# Reshaping a nanobody against a Roadblock/LAMTOR2 protein

The starting design was a nanobody with its CDR3 loop laid along a strand of its target, a Roadblock/LAMTOR2 domain-containing protein from Candidatus Aquicultor secundus. The structures and binding effects described here are plausible, but all were computed rather than measured.

Target sequence: MRDKPGNEARYELPGDVNKLVLRNLARIADIQGVSTVWIFDNKANILSYFNRLKIDLEGVTSNIAMLDSWADRVETSLDSENIKLVYIKFEKLLLFVAPITEDKALGIISSVNAPVGQIFWYLDRHVPRLQKIFAA

Starting nanobody: EVQLQESGGGLVQAGGSLRLSCAASGSIVSEYPIGWYRQAPGKQREVVAVIFPSGRTNYVDSVKGRFTISRDNAKNTVYLQMNSLKPEDTAVYYCNVLLYIAGAEGEWGKGTLVTVSS

A model of the two together, with the target as the first chain:
Amino acid sequence: MRDKPGNEARYELPGDVNKLVLRNLARIADIQGVSTVWIFDNKANILSYFNRLKIDLEGVTSNIAMLDSWADRVETSLDSENIKLVYIKFEKLLLFVAPITEDKALGIISSVNAPVGQIFWYLDRHVPRLQKIFAA
Amino acid sequence: EVQLQESGGGLVQAGGSLRLSCAASGSIVSEYPIGWYRQAPGKQREVVAVIFPSGRTNYVDSVKGRFTISRDNAKNTVYLQMNSLKPEDTAVYYCNVLLYIAGAEGEWGKGTLVTVSS
Repeated sequence: MRDKPGNEARYELPGDVNKLVLRNLARIADIQGVSTVWIFDNKANILSYFNRLKIDLEGVTSNIAMLDSWADRVETSLDSENIKLVYIKFEKLLLFVAPITEDKALGIISSVNAPVGQIFWYLDRHVPRLQKIFAA
Repeated sequence: EVQLQESGGGLVQAGGSLRLSCAASGSIVSEYPIGWYRQAPGKQREVVAVIFPSGRTNYVDSVKGRFTISRDNAKNTVYLQMNSLKPEDTAVYYCNVLLYIAGAEGEWGKGTLVTVSS
């Protein structure tokens, strides 16, 4: 199905919903120091991505999906609290995970020197937009 | 459908310059991060320069100061100006987007060959 007559390079733009998702990710990817932006579901399927790291993004996503199970346990322990953001600082990288819907989340990986406050501001702006896109 | 077409490669002596062009249809150049990649014989394809929708650019260390990525949004074209070329810059050069829907990644074009003679 992906092979077409003529053997010319083809780049097919995604449909309107996918285009809106990619535009939101492009703005986050444009933040200095951000190396990876992706959307995934609670089964660890990657839906869309920008990734400049030489990493196993599927493996990272599977491990993060297990974090969602931990998040549910924490929420239960804190009696009705809802996690809005998981932020993990490693020695050289930052990881951000923000739930979008019950089954989808936004991931960001950046250098430790990235402007964290700007990333938080963008999450506050872009997560609601992604929520509306996926609700449609 | 959107096409990305590379051009401008050729044979050049070390120390010389070339300018590559990546022509696209539609508004893809202004909306997505676009990268130039290269692949030398027997090596993996690598990104060498990226231009983001804001106009911000990024380069790998081996080409900083020698290569400049730029764009003309009115022409839907991204350029790679390559100066002070070295034999190790010899490769097929490709342009492509860096932002994808999983399972719907585009195909690579034929690229444009750059050969730098010593």

Numbering is sequential along each chain and follows no antibody scheme. In CDR3, Tyr100 and Ala102 made backbone hydrogen bonds with the target's Tyr49 and Leu47, while Leu99 and Ile101 rested against a helix carrying the target's Leu22. In CDR2, Phe52, Ser54 and Arg56 gathered around the target's Asp30, and Glu31 of CDR1 formed a salt bridge with the target's Arg23.

## Trial 1: Ala102 to Pro

Proline replaced the binder's Ala102, which touched the target's Ile46, Leu47 and Tyr49. The variant came out far behind the starting design in the prediction. No reliable binding pose emerged, probably because proline lacks the backbone NH that helps strands pair.

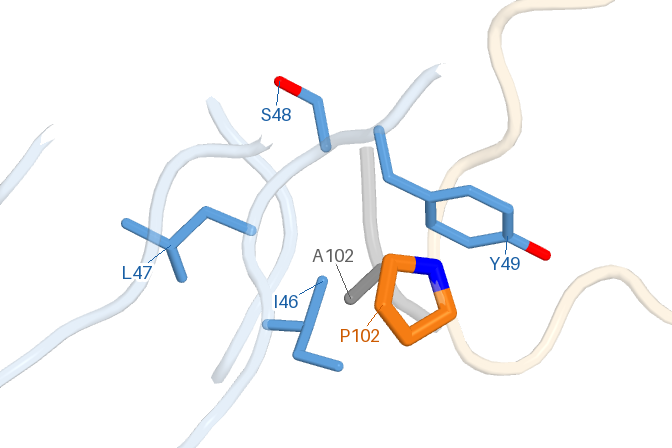
Ala102 to Pro beside target Ile46, Leu47 and Tyr49, with the old side chain gray, the new one orange and target residues blue. Throughout, dashed lines are the polar contacts of just the one model drawn; the discussion ignores those that don't recur across predictions.

## Trial 2: Leu99 to Val

The binder's Leu99, nestled against the target's Leu22, Leu25, Ala26 and Phe50, was shortened to valine. This was predicted to improve binding greatly, and the variant became the current lead.

Valine kept all those partners except Leu25. Elsewhere, the binder's Pro33 gained contact with target Ala26, while its Val2 lost contact with target Tyr11. The smaller side chain may have let CDR1 settle closer to the helix, and valine's branched shape generally suits an extended backbone.

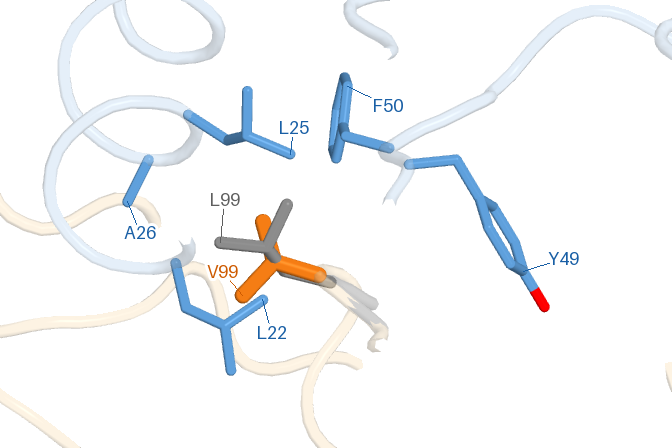
Leu99 to Val among target Leu22, Leu25, Ala26 and Phe50.

## Trial 3: Gly103 to Ser

With Val99 carried forward, serine replaced Gly103, a CDR3 residue with no consistent target contact. The prediction put it far behind the current lead, without a convincing complex. The contacts do not explain this, though the loop may need a bend that glycine makes easily.

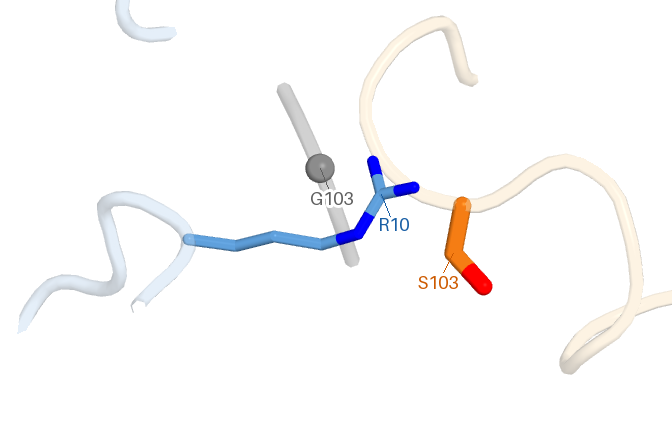
Gly103 to Ser, overlaid on the earlier pose near target Arg10.

## Trial 4: Ile101 to Val

In the current lead, the binder's Ile101 touched the target's Asn18 and Leu22. Trimming it to valine was predicted to impair binding. Valine retained both partners and also reached target Pro14, so lost contacts were not the explanation. Perhaps it filled the space less completely.

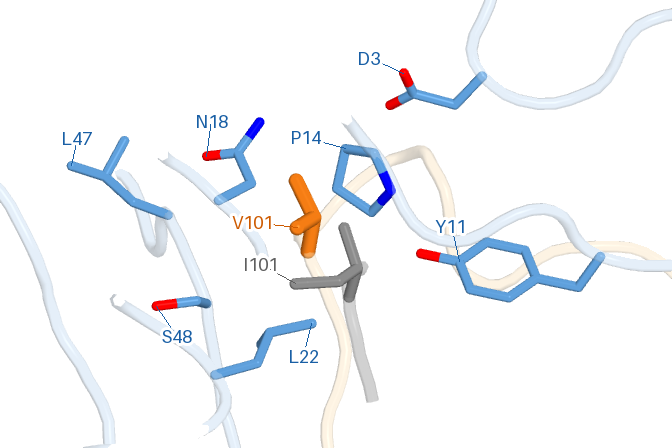
Ile101 to Val near target Pro14, Asn18 and Leu22.

## Trial 5: Tyr100 to Leu

Leucine took the place of the binder's Tyr100, which lay against the target's Tyr49 and paired with its backbone. The design fell far behind in the prediction and could not be placed reliably. Leucine can make the same backbone bonds, which suggests that the tyrosine side chain itself mattered, possibly as a broad surface steadying the pairing.

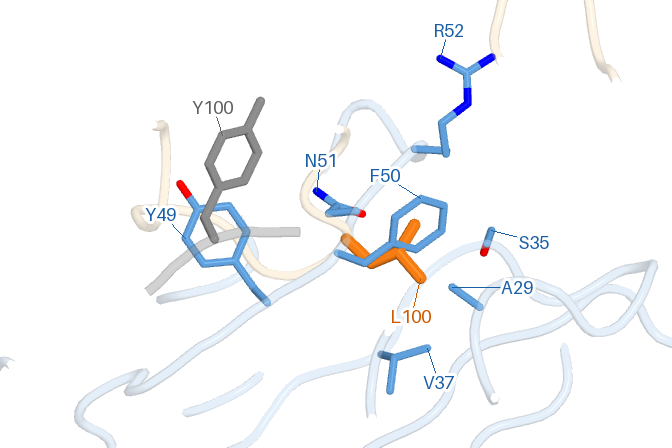
Tyr100 to Leu, overlaid on the earlier pose beside target Tyr49 and Phe50.

## Trial 6: Gly103 to Leu

The binder's Gly103, still without a regular target partner, was next changed to leucine. This was predicted to impair binding severely, and no dependable pose was found. With a small polar residue and a larger hydrophobic one both faring badly, a need for glycine's backbone freedom looked more likely.

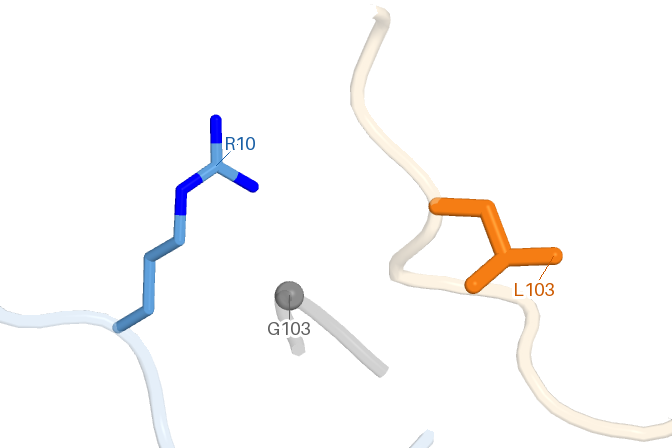
Gly103 to Leu, overlaid on the earlier pose near target Arg10.

## Trial 7: Phe52 to Leu

In CDR2, leucine replaced Phe52, whose ring met the target's Ala29, Asp30 and Phe50. It came out far behind in the prediction, with its placement uncertain. Hydrophobic character alone apparently did not suffice, and the patch may need the reach and flat face of a ring.

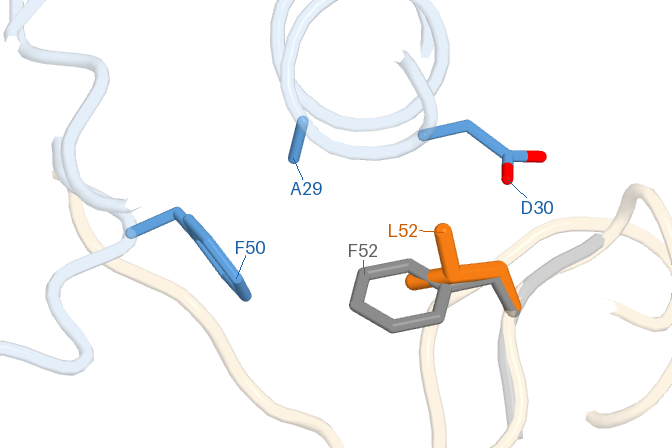
Phe52 to Leu, overlaid on the earlier pose against target Ala29, Asp30 and Phe50.

## Trial 8: Ile101 to Pro

This replacement put proline at the binder's Ile101, next to the target's Asn18 and Leu22. Predicted binding was badly impaired, and no trustworthy pose remained. Like valine, proline offers less bulk than isoleucine, and it may also have distorted the backbone between the two strand-pairing residues.

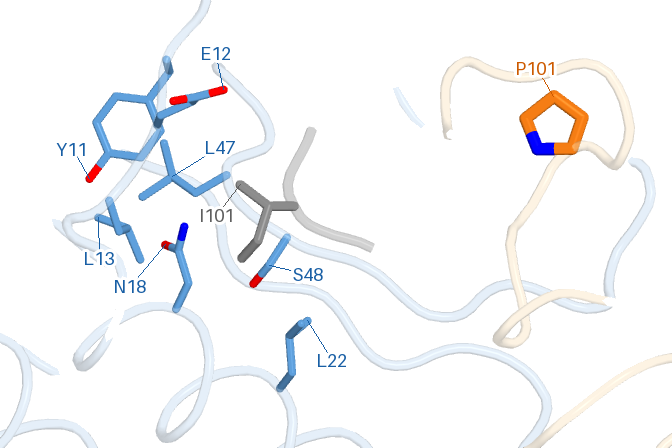
Ile101 to Pro, overlaid on the earlier pose near target Asn18, Leu22 and Leu47.

## Trial 9: Ser54 to Glu

The binder's Ser54, hydrogen-bonded to the target's Asp30 through both backbone and side chain, became glutamate. The variant landed far behind in the prediction and lacked a well-defined pose. Trading a hydroxyl donor for a longer, negative side chain beside an aspartate was the likely problem.

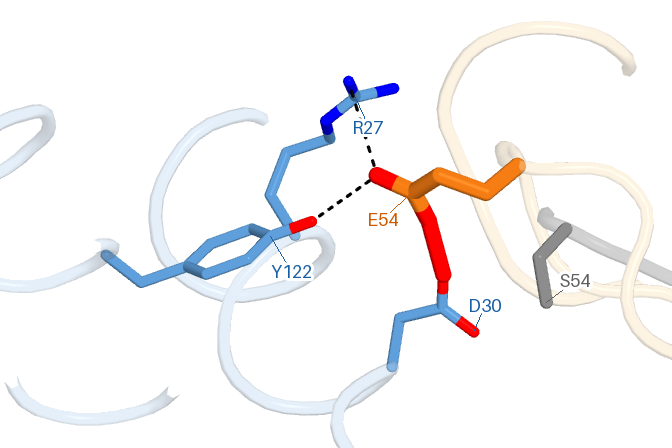
Ser54 to Glu near target Arg27, Asp30 and Tyr122.

## Trial 10: Asn58 to Glu

Glutamate replaced the binder's Asn58, which made a hydrogen bond to the target's Arg52. This design came out ahead in the prediction and became the current lead, carrying Val99 and Glu58 forward.

The hydrogen bond gave way to a salt bridge with the same arginine. Pairing opposite charges plausibly supplied the gain, although the pose also shifted and may have contributed.

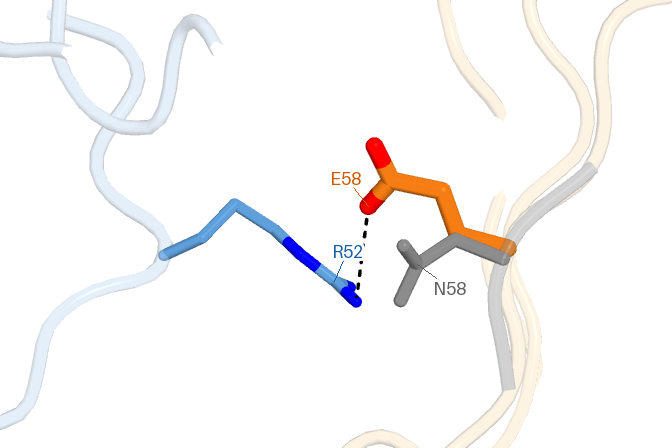
Asn58 to Glu beside target Arg52.

## Trial 11: Ser54 to Val

Valine was tried at the binder's Ser54, still hydrogen-bonded to the target's Asp30. The prediction left it far behind the current lead, with no reliable arrangement on the target. Since valine is uncharged, repulsion could not explain both results at this position. Both replacements removed the hydroxyl and added bulk, a likelier common cause.

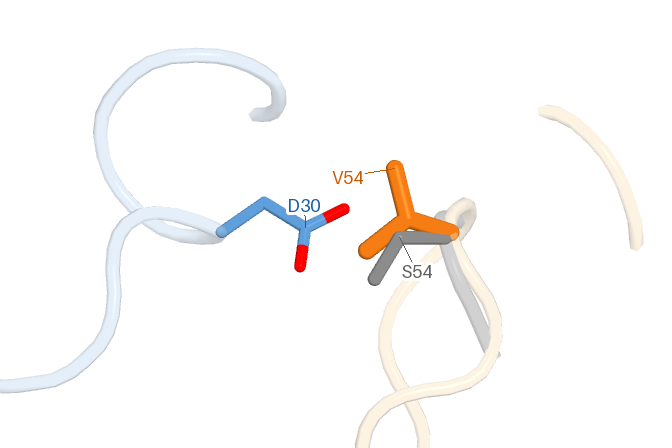
Ser54 to Val, overlaid on the earlier pose beside target Asp30.

## Trial 12: Pro53 to Ala

The binder's Pro53, which only grazed the target's Asp30, was changed to alanine. The two designs came out about level in the prediction, and proline stayed. Alanine brushed Asp30 just as lightly, though the pose moved and the binder's Val47 lost contact with target Arg52. The proline ring seemed to matter little here.

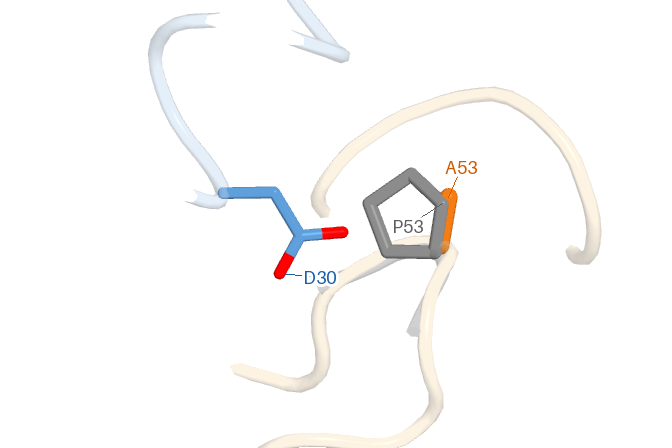
Pro53 to Ala near target Asp30.

## Trial 13: Ala102 to Gly

Changing the binder's Ala102 to glycine removed the methyl group beside the target's Ile46, Leu47 and Tyr49. This was predicted to impair binding. The backbone bond to Leu47 survived but the packing disappeared, suggesting that even this tiny side chain contributed.

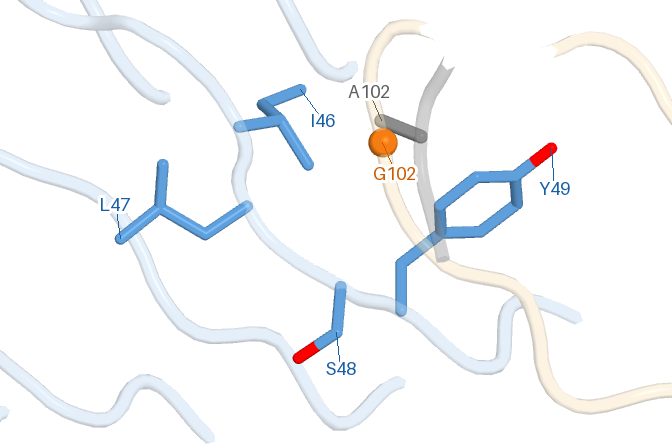
Ala102 to Gly beside target Ile46, Leu47 and Tyr49.

## Trial 14: Phe52 to Leu, with Glu58 present

Leucine again replaced the binder's Phe52 against the target's Ala29, Asp30 and Phe50, now in the design containing Glu58. Once more it finished far behind in the prediction, without a credible pose. The added salt bridge apparently could not make up for the missing ring.

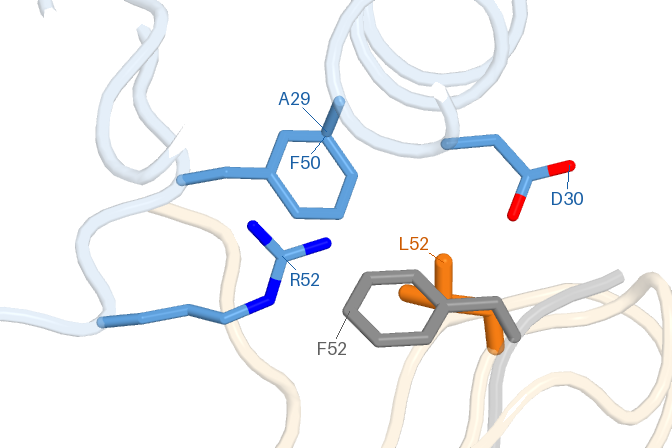
Phe52 to Leu near target Ala29, Asp30, Phe50 and Arg52.

## Trial 15: Glu105 to Asp

The binder's Glu105, by now in a salt bridge with the target's Lys4, was shortened to aspartate. The replacement was predicted to impair binding sharply.

Aspartate paired with target Arg2 instead and hydrogen-bonded to target Tyr49, while the binder's Ile101 gained contact with target Pro14. However, the binder's Val47 left target Arg52, and its Arg56 lost a hydrogen bond to the backbone of target Ala29. The shorter reach may have disturbed the wider interface, but these mixed changes do not clearly explain so large a drop.

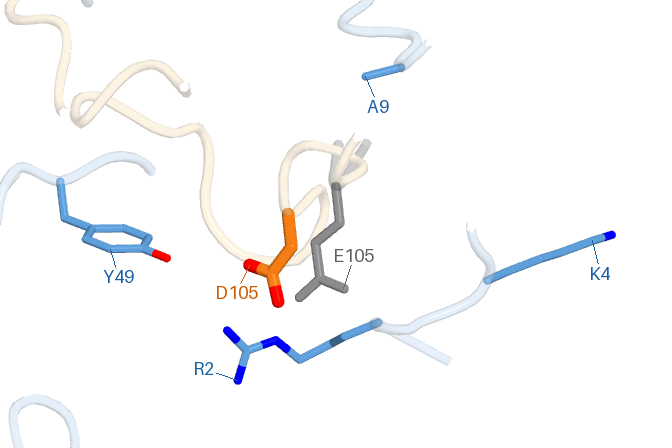
Glu105 to Asp among target Arg2, Lys4 and Tyr49.

## Trial 16: Asn96 to Gln

At the base of CDR3, Asn96, which made only glancing contact with the target's Tyr11, was lengthened to glutamine. It came out far behind in the prediction, with no settled pose. So faint a contact explains little, though the longer side chain might have disrupted the loop's footing.

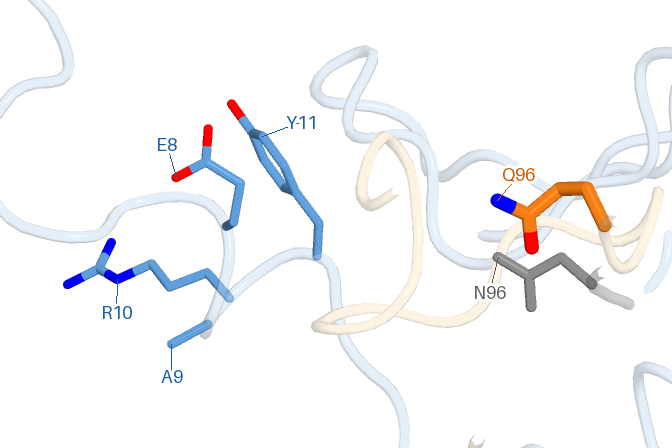
Asn96 to Gln near target Arg10 and Tyr11.

## The final design: Leu99 to Val and Asn58 to Glu

The best design carried these two replacements and came out far ahead of the start in the prediction, with a confidently modelled interface.

Final nanobody: EVQLQESGGGLVQAGGSLRLSCAASGSIVSEYPIGWYRQAPGKQREVVAVIFPSGRTEYVDSVKGRFTISRDNAKNTVYLQMNSLKPEDTAVYYCNVLVYIAGAEGEWGKGTLVTVSS

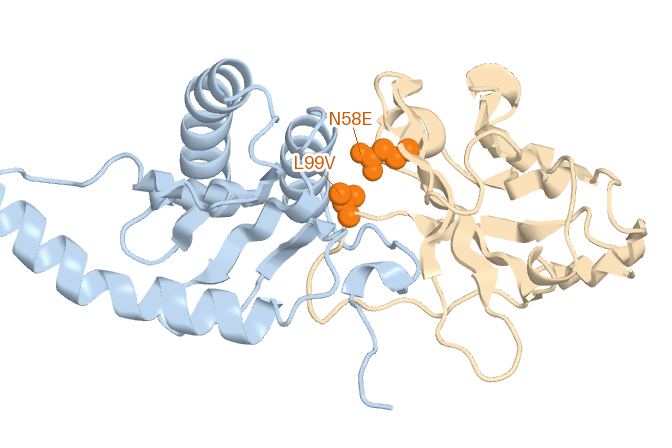
The final complex, with the target pale blue, the binder pale orange and the side chains from Leu99 to Val and Asn58 to Glu as orange spheres.

## What this target wants from a binder

The predictions favor a CDR3 that pairs with the target's strand at Leu47 and Tyr49 while covering its Leu22, Ala26 and Phe50 with well-sized hydrophobic groups. On the binder, that means compact valine at 99, aromatic tyrosine at 100, the fuller isoleucine at 101 and alanine at 102, followed by flexible glycine at 103.

In CDR2, they favor an aromatic ring at 52, a small hydroxyl at 54 for the target's Asp30, and a negative charge at 58 facing the target's Arg52. The binder's Glu31 and Arg56 also formed modelled salt bridges, but neither was varied.

They argue against proline at binder positions 101 and 102, a side chain at 103, and bulkier residues lacking the hydroxyl at 54. Even small changes in length deserve caution, since shortening Glu105 and lengthening Asn96 were each predicted to impair binding greatly.